The target was a DUF86 domain-containing protein from Leptospira, possibly a single domain of the full protein. Its binding site was mostly helical, with an adjoining loop, and mixed hydrophobic side chains with polar and acidic ones. The binder was a 126-residue nanobody, numbered sequentially along its chain. All structures and binding outcomes here were predicted by computation, and none came from an assay.

Target sequence: MDNKVQYLNQIIEIIDTKVTTFKQNKSRMHTTNYTAEKQVLTRTIEDAIKLAEDIKPVPFSLISDLKALIKQL

Starting nanobody: QVQLVESGGGPVEAGGSLRLSCAASGRTLGPFAMAWFRQAPGKEREFLSVLKWLLNTTSIADSVKGRFTMSRDPAKITVYLQMNGLKPEDTAVYYCAAKDPGYSSGLTRPEDYDDWGQGTQVTVSS

Predicted starting complex, target first:
């Protein structure tokens, strides 16, 4: 149980880093690279949501923020 | 368990500025939100601001809007409270709080937060 939480924390830290870099570089990307990186980030965030849904008690506020983060990409 | 350490408090004259810092360390699911509160003698803790970590969005209490701003440094897992135009009425102990990802609830009440710092004193002289 604690391992799932620690693993989710590690994935969230990676997401935070990659989203921050993606947002900073957004204006300099070619359209093809932008679309590809957005899709990879979206999948990574969706995987984190699935992992979070398996934690008890379910962290509904985190899941809501992860979904909102996808919309910010 | 998250350890929160506030710094940057102290005496300041009215109209002056201070920047408070709160560094987070230890194990956590990752901060869902970090907030600043203050408590003047004989009063309850007052909500000042909250930052939602993943979204990097902030909300500021109306009573300090325009004077106080909140920000983060993600590399240091640190939040800041920039306080400008300080008044004697701002004299209080300022607390940092953190909320782990978990139950959906409000973000403006002290009971909404899981972890608290020890506080840093801000004293504004006239």
């Amino acid at each position: 149980m604690d391992n799932k939480v620690q693993y989710l924390n590690q994935i969230i830290e990676i997401i935070d880093t990659k989203v921050t870099t993606f947002k900073q570089n957004k204006s300099r990307m070619h359209t093809t690279n932008y679309t590809a990186e957005k899709q990879v980030l979206t999948r990574t965030i969706e995987d984190a949501i699935k992992l979070a849904e398996d934690i008890k008690p379910v962290p509904f506020s985190l899941i809501s923020d992860l979904k909102a983060l996808i919309k910010q990409l | 368990q998250v350890q929160l350490v506030e710094s940057g408090g102290g005496p300041v004259e009215a109209g002056g500025s201070l920047r408070l810092s709160c560094a987070a360390s230890g194990r956590t699911l990752g901060p869902f939100a970090m907030a600043w509160f203050r408590q003047a003698p004989g009063k309850e803790r007052e909500f000042l601001s909250v930052l939602k970590w993943l979204l990097n969005t902030t909300s500021i209490a109306d009573s300090v809007k325009g004077r106080f701003t909140m920000s983060r440094d993600p590399a240091k897992i640190t939040v800041y409270l920039q306080m400008n135009g300080l008044k004697p009425e701002d004299t209080a102990v300022y607390y940092c709080a953190a909320k782990d990802p978990g139950y959906s609830s409000g973000l403006t009440r002290p009971e909404d937060y899981d972890d608290w710092g020890q506080g840093t004193q801000v004293t504004v002289s006239s």

The starting design, the first reference, met the target with all three CDR loops. Its Lys52 and framework Arg72 formed salt bridges with the target's Asp65 and Asp16, respectively. Each mutant was built on the reference, the best design so far, and compared with it.

## Mutant 1: position 54

With lysine in place of Leu54 in CDR2, predicted affinity fell. Leucine had packed against the target's Leu66, whereas the mutant had no reliable pose. A charge was probably hard to accommodate beside that hydrophobic side chain.

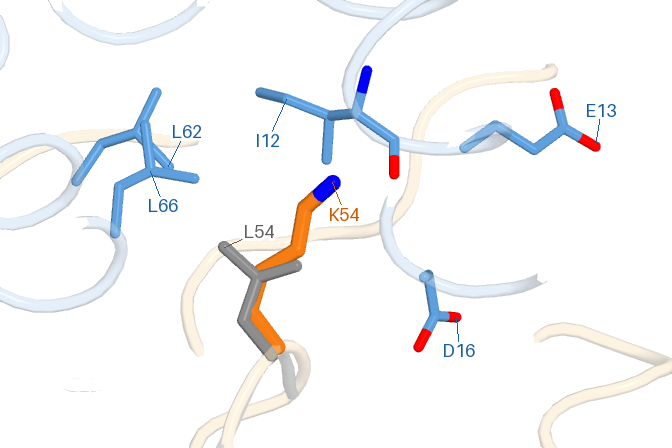
Lysine in place of Leu54, overlaid on the earlier pose near target Ile12, Leu62 and Leu66, with the old side chain gray, the new one orange and target residues blue. These views use one predicted model apiece and draw its polar contacts as dashes; only those that persist from model to model count as bonds in the text.

## Mutant 2: positions 28 and 52

Glycine in place of Thr28 and glutamate in place of Lys52 ranked lower, with no dependable pose. Thr28, in CDR1, had made no steady contact. Glutamate would be expected to repel the target's Asp65, the lysine's former partner, although neither mutation was tested alone.

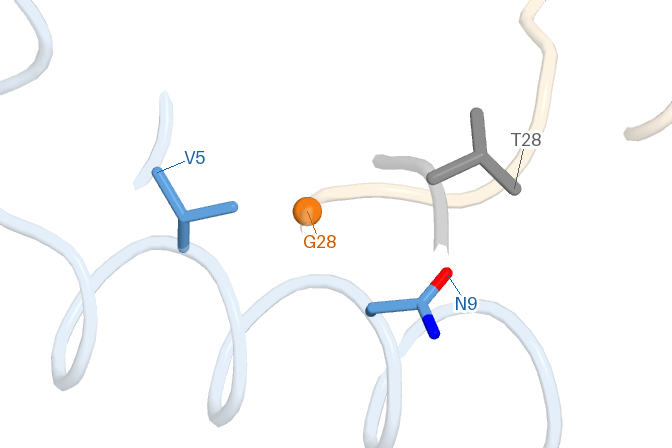
Glycine in place of Thr28, with target Val5 and Asn9.

## Mutant 3: position 29

Glutamate in place of Leu29 in CDR1 lowered predicted affinity. The leucine had rested on the target's Asn9, and the mutant could not be placed with confidence. Repulsion from the target's nearby Glu13 was one possible cause.

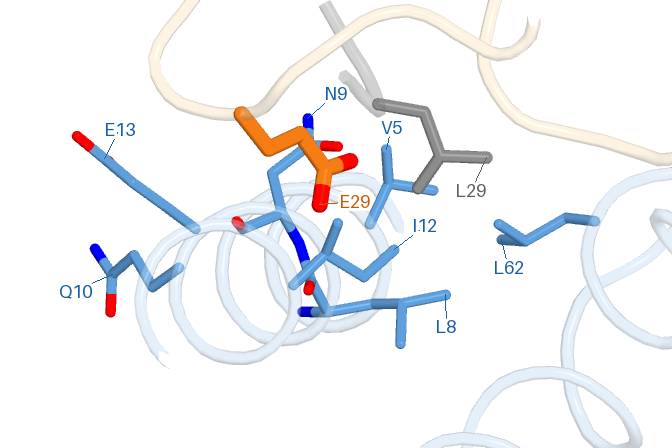
Glutamate in place of Leu29, overlaid on the earlier pose near target Asn9 and Glu13.

## Mutant 4: position 102

Aspartate in place of Gly102 in CDR3 left the ranking about level, and the reference stayed. Glycine's backbone hydrogen bond to the target's Ser61 disappeared, and aspartate only grazed Pro59. New packing of the binder's Pro74 on the target's Thr20 may have compensated.

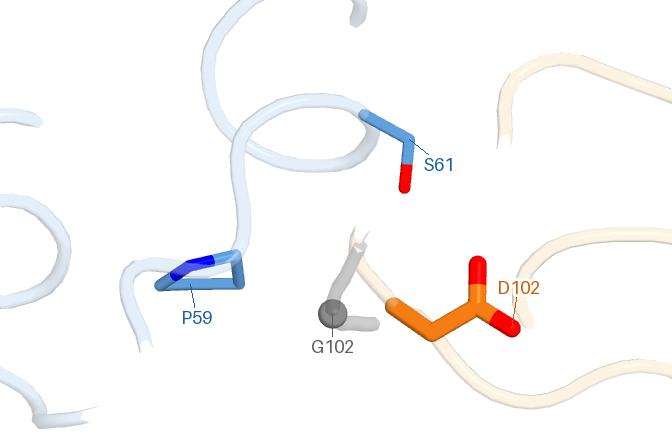
Aspartate in place of Gly102, with target Pro59 and Ser61.

## Mutant 5: position 55

Predicted affinity fell with proline in place of Leu55 in CDR2. Leucine had lain across the target's Asp65, Ala68 and Leu69, but the mutant's pose was uncertain. Proline's short reach and constrained backbone probably suited this helical surface poorly.

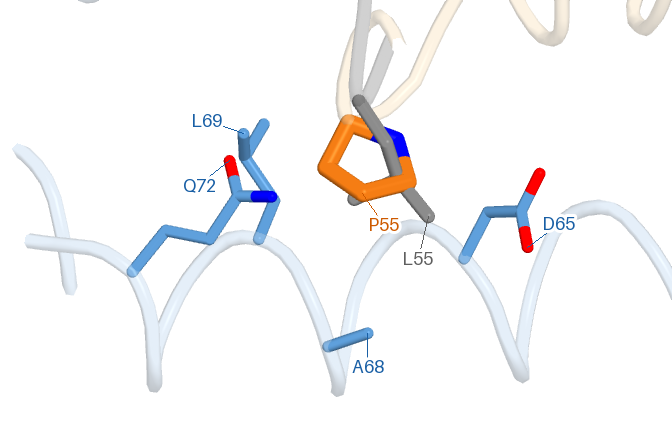
Proline in place of Leu55, overlaid on the earlier pose near target Asp65, Ala68 and Leu69.

## Mutant 6: position 54

Tyrosine in place of Leu54 ranked lower. No trustworthy pose emerged to replace leucine's packing on the target's Leu66. The bulky ring and its hydroxyl may have fitted badly where a compact aliphatic group had sat.

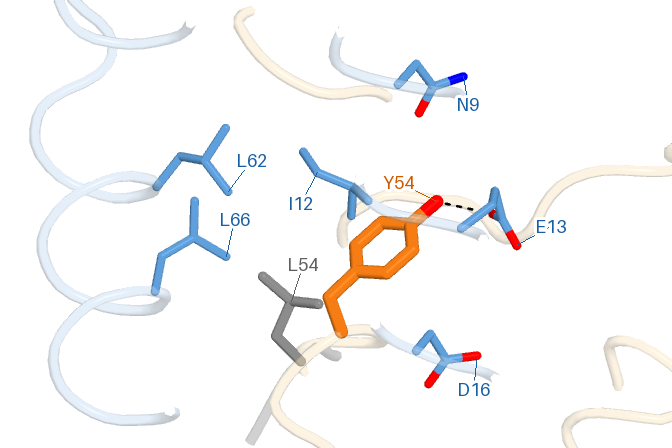
Tyrosine in place of Leu54, with target Ile12, Leu62 and Leu66.

## Mutant 7: positions 55 and 101

Phenylalanine in place of Leu55, with leucine in place of Pro101, reduced predicted affinity and left the pose unresolved. Leu55 had covered the target's Ala68 and Leu69, and Pro101, in CDR3, had touched its Leu62. Both replacements were hydrophobic, so shape or loop conformation was the likelier problem.

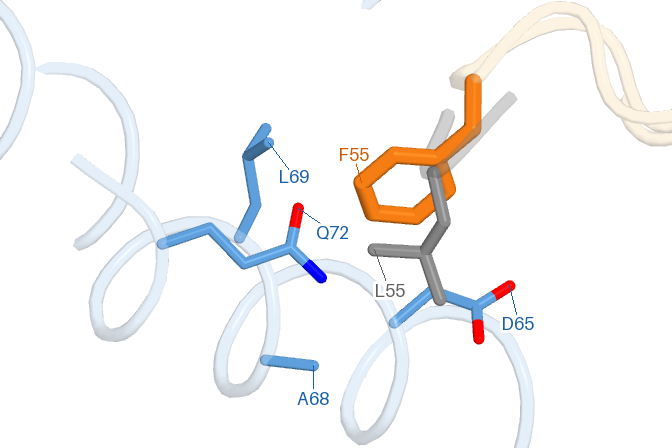
Phenylalanine in place of Leu55, with target Asp65, Ala68 and Leu69.

## Mutant 8: positions 29 and 52

The mutant carrying asparagine in place of Leu29 and tyrosine in place of Lys52 ranked lower, without a credible pose. The original residues had packed on the target's Asn9 and paired with its Asp65. Neutral tyrosine could not form that salt bridge, but its share of the loss was unknown.

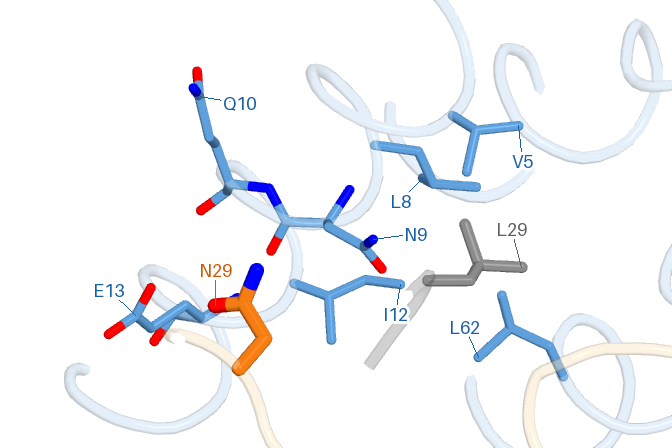
Asparagine in place of Leu29, overlaid on the earlier pose near target Asn9 and Glu13.

## Mutant 9: positions 53 and 101

With aspartate in place of Trp53 and valine in place of Pro101, predicted affinity dropped, and no pose was convincing. Trp53, in CDR2, had hydrogen-bonded to the target's Asp16, which another aspartate would tend to repel. Disturbing proline's contact with the target's Leu62 could also have mattered.

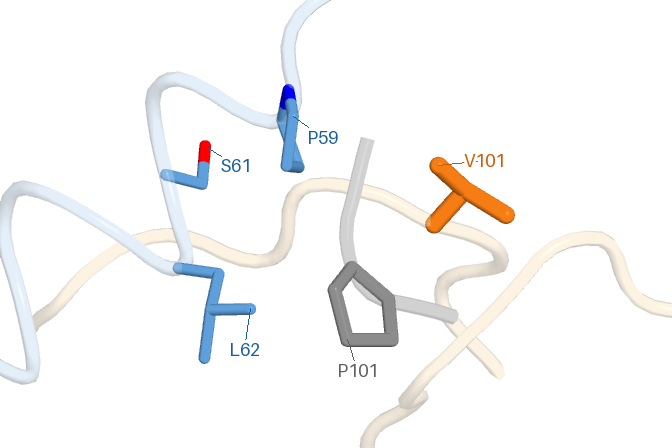
Valine in place of Pro101, with target Pro59, Ser61 and Leu62.

## Mutant 10: position 30

With leucine in place of Gly30 in CDR1, predicted affinity rose sharply. Glycine had made no steady contact, whereas leucine packed on the target's Ile12, Glu13 and Asp16. Covering this helix face, including the carbon portions of its acidic side chains, apparently outweighed losing the contact between binder Tyr103 and target Pro57. This mutant became the reference.

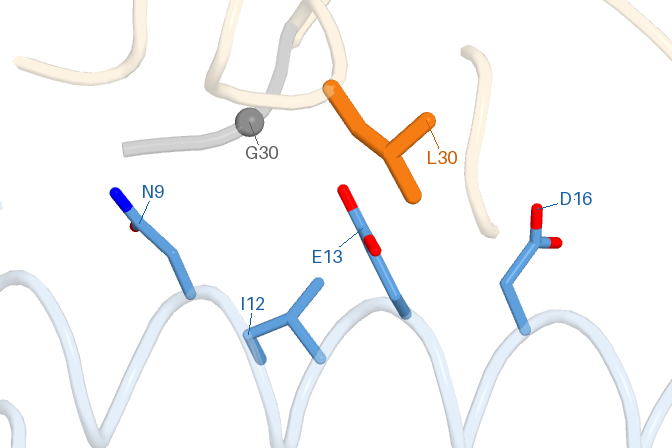
Leucine in place of Gly30, with target Ile12, Glu13 and Asp16.

## Mutant 11: position 52

Arginine in place of Lys52 ranked lower. It kept the salt bridge to the target's Asp65 but not lysine's packing against it. The binder's Leu30 also left target Ile12, while the backbone of binder Thr28 gained a hydrogen bond to target Asn9. Conserving charge did not seem to conserve fit.

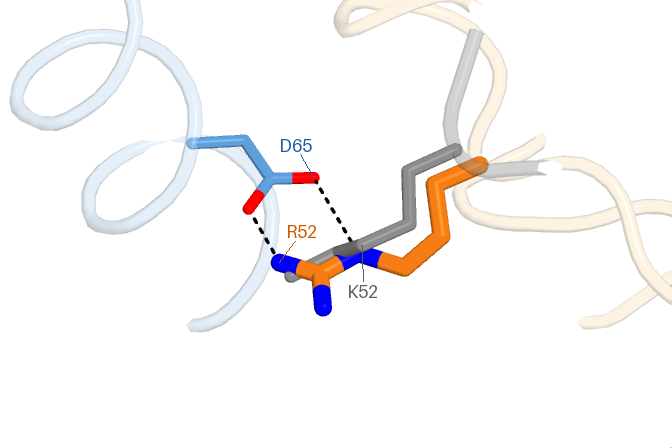
Arginine in place of Lys52, with target Asp65.

## Mutant 12: position 32

Lysine in place of Phe32 in CDR1 caused a large fall in predicted affinity. Phenylalanine had packed on the target's Ser61 and Asp65, and lysine instead made a hydrogen bond and a salt bridge to them. However, the pose shifted, taking the binder's Leu30 off target Glu13 and Asp16. The new polar bonds apparently could not repay the lost packing.

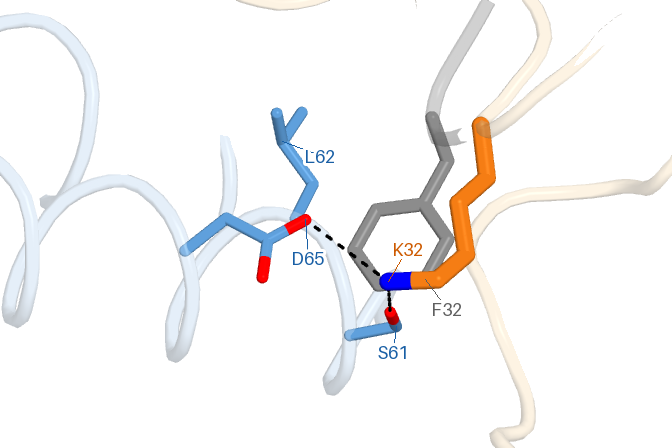
Lysine in place of Phe32, with target Ser61, Leu62 and Asp65.

## Mutant 13: position 102

Leucine in place of Gly102 ranked far higher and became the reference. Glycine's backbone hydrogen bonding to the target's Ser61 gave way to packing on Val5 and Pro59, and the binder's Ser104 gained hydrogen bonds to the backbone of target Phe60 and Ser61. Leucine probably buried a hydrophobic patch that neither glycine nor aspartate could cover well.

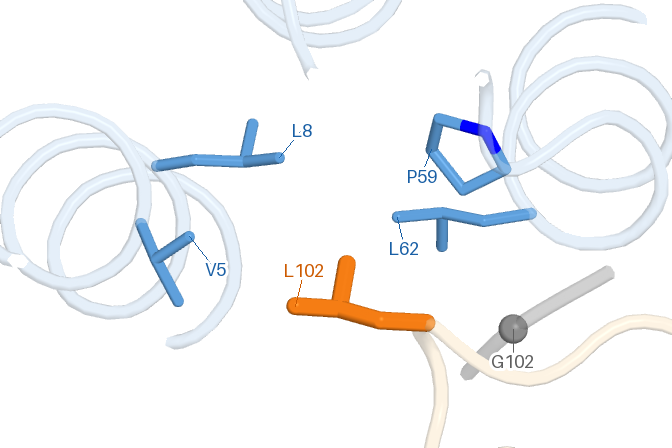
Leucine in place of Gly102, with the old binder overlaid on the new pose near target Val5 and Pro59.

## Mutant 14: position 32

Predicted affinity declined with arginine in place of Phe32. Arginine bonded to the target's Ser61 and Asp65 but gave up the ring's packing on Leu62. The binder also lost Lys52's packing on Asp65 and Arg72's hydrogen bond to target Thr20. Together with the lysine result, this suggested a preference for a nonpolar side chain here.

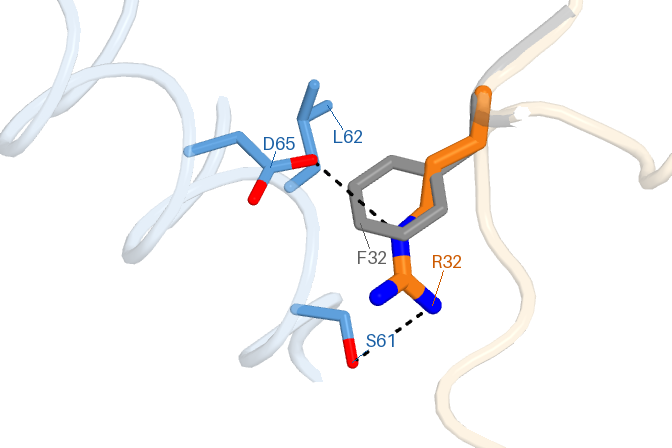
Arginine in place of Phe32, with target Ser61, Leu62 and Asp65.

## Mutant 15: positions 32 and 54

Methionine in place of Phe32 and phenylalanine in place of Leu54 ranked far lower. Methionine preserved the contacts with target Ser61, Leu62 and Asp65. Position 54 still touched target Ile12 but traded Asp16 for Leu62, and binder Lys52 stopped packing on Asp65. These modest differences did not explain so large a loss.

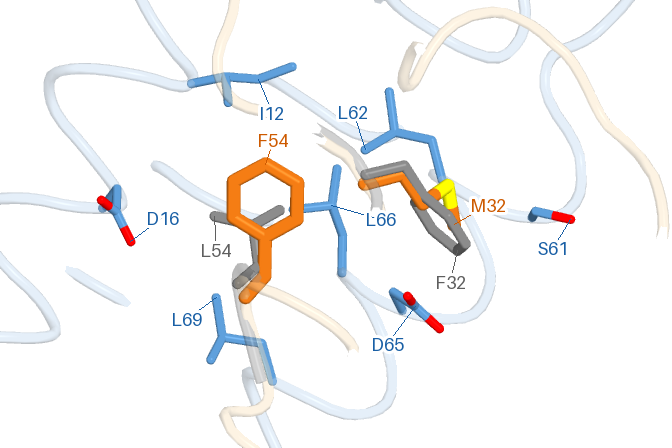
Methionine in place of Phe32 and phenylalanine in place of Leu54, with target Ile12, Asp16, Leu62 and Asp65.

## Mutant 16: positions 29 and 32

Arginine in place of Leu29, together with leucine in place of Phe32, raised predicted affinity, and both were carried forward. Arginine still packed on the target's Asn9, while leucine kept Ser61 and Leu62 but released Asp65. Binder Leu54 gained packing on target Leu66, although Lys52's packing on Asp65 and Arg72's bond to Thr20 were lost. The loops may have seated better, but neither mutation could be credited alone.

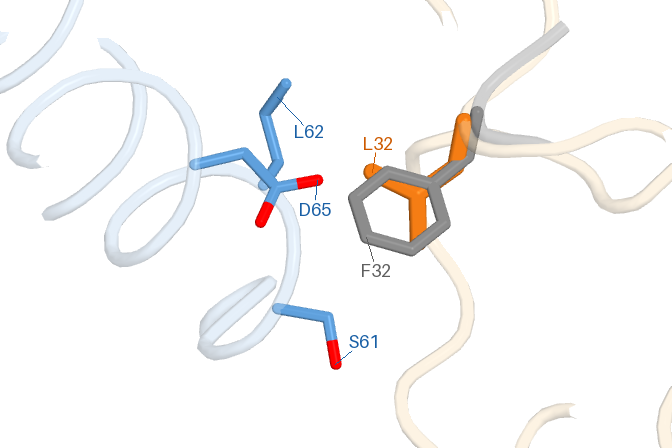
Leucine in place of Phe32, with target Ser61, Leu62 and Asp65.

## Mutant 17: position 102

Predicted affinity barely moved with phenylalanine in place of Leu102, so leucine was kept. The ring retained the target's Val5 and Pro59 and also reached Leu8, Asn9, Ile55 and Leu62. Leucine may already have captured most of what this patch offered.

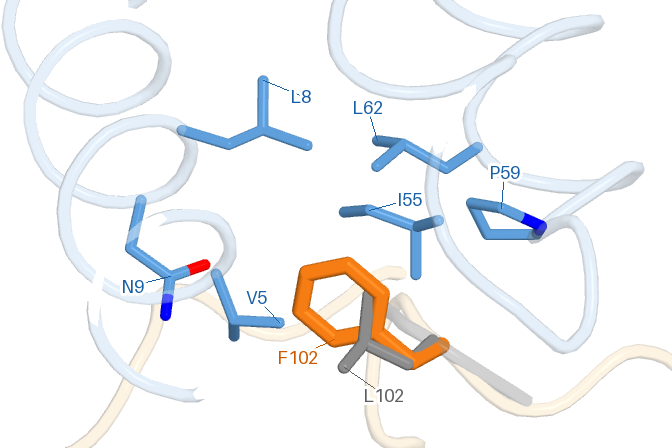
Phenylalanine in place of Leu102, with target Val5, Leu8, Ile55, Pro59 and Leu62.

## Mutant 18: positions 54 and 55

Tyrosine in place of Leu54 and phenylalanine in place of Leu55 ranked much lower, with no secure pose. Leu54 had packed on the target's Ile12, Asp16 and Leu66, and Leu55 along the helix from Asp65 to Gln72. Adjacent aromatic rings plausibly crowded this surface.

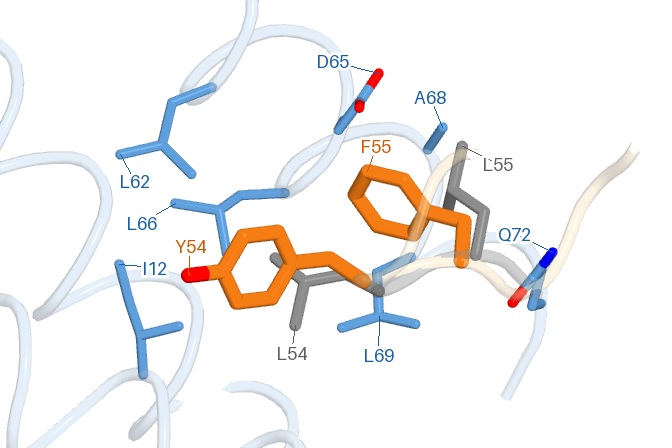
Tyrosine in place of Leu54 and phenylalanine in place of Leu55, overlaid on the earlier pose near target Ile12, Leu66 and Leu69.

## Mutant 19: positions 29 and 54

With leucine in place of Arg29 and alanine in place of Leu54, predicted affinity fell steeply. The pose shifted, moving position 29 from target Asn9 to Pro57. Alanine touched target Leu62 and Leu66 but not Ile12 or Asp16, and binder Leu30 slid to target Val5, Leu8 and Asn9. Alanine may have been too small to hold the arrangement, though the two effects were not separated.

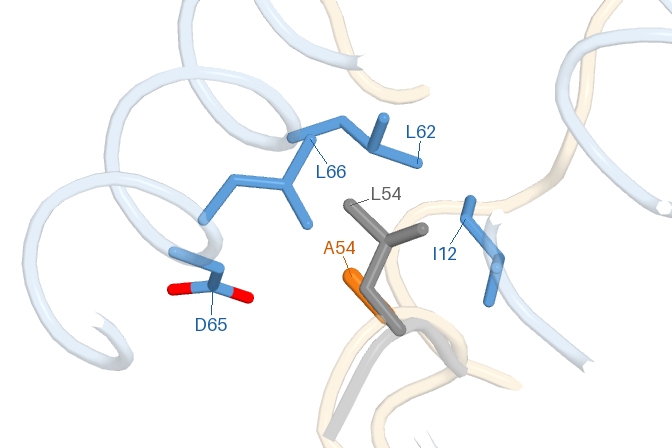
Alanine in place of Leu54, with the old binder overlaid on the new pose near target Ile12, Leu62 and Leu66.

## What the predictions favored

Mutant 16 was the overall best, ranking far above the start with a confidently predicted interface. It carried Arg29, Leu30, Leu32 and Leu102.

Final nanobody: QVQLVESGGGPVEAGGSLRLSCAASGRTRLPLAMAWFRQAPGKEREFLSVLKWLLNTTSIADSVKGRFTMSRDPAKITVYLQMNGLKPEDTAVYYCAAKDPLYSSGLTRPEDYDDWGQGTQVTVSS

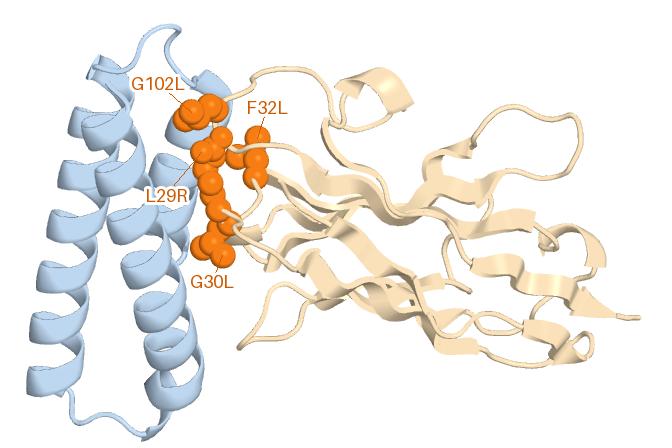
The final complex, with the target pale blue, the binder pale orange and side chains differing from the start as orange spheres.

The predictions favored hydrophobic side chains at two former glycines of the binder: leucine at 30, against target Ile12, Glu13 and Asp16, and leucine or phenylalanine at 102, against Val5 and Pro59. Leucines at 54 and 55 covered target Ile12, Leu66, Ala68 and Leu69, and every mutant replacing either ranked lower. Position 32 suited a nonpolar group on target Ser61 and Leu62, with leucine favored alongside Arg29.

Around this packing, the favored design kept binder Lys52 paired with target Asp65, Trp53 and Arg72 bonded to Asp16, Pro101 against Leu62, and Ser104 bonded to the target backbone. The predictions argued against positive charge at 32, glutamate at 29, replacing Lys52 even with arginine, and aromatic, charged or shortened side chains at 54 and 55, although some of these were tested only in pairs.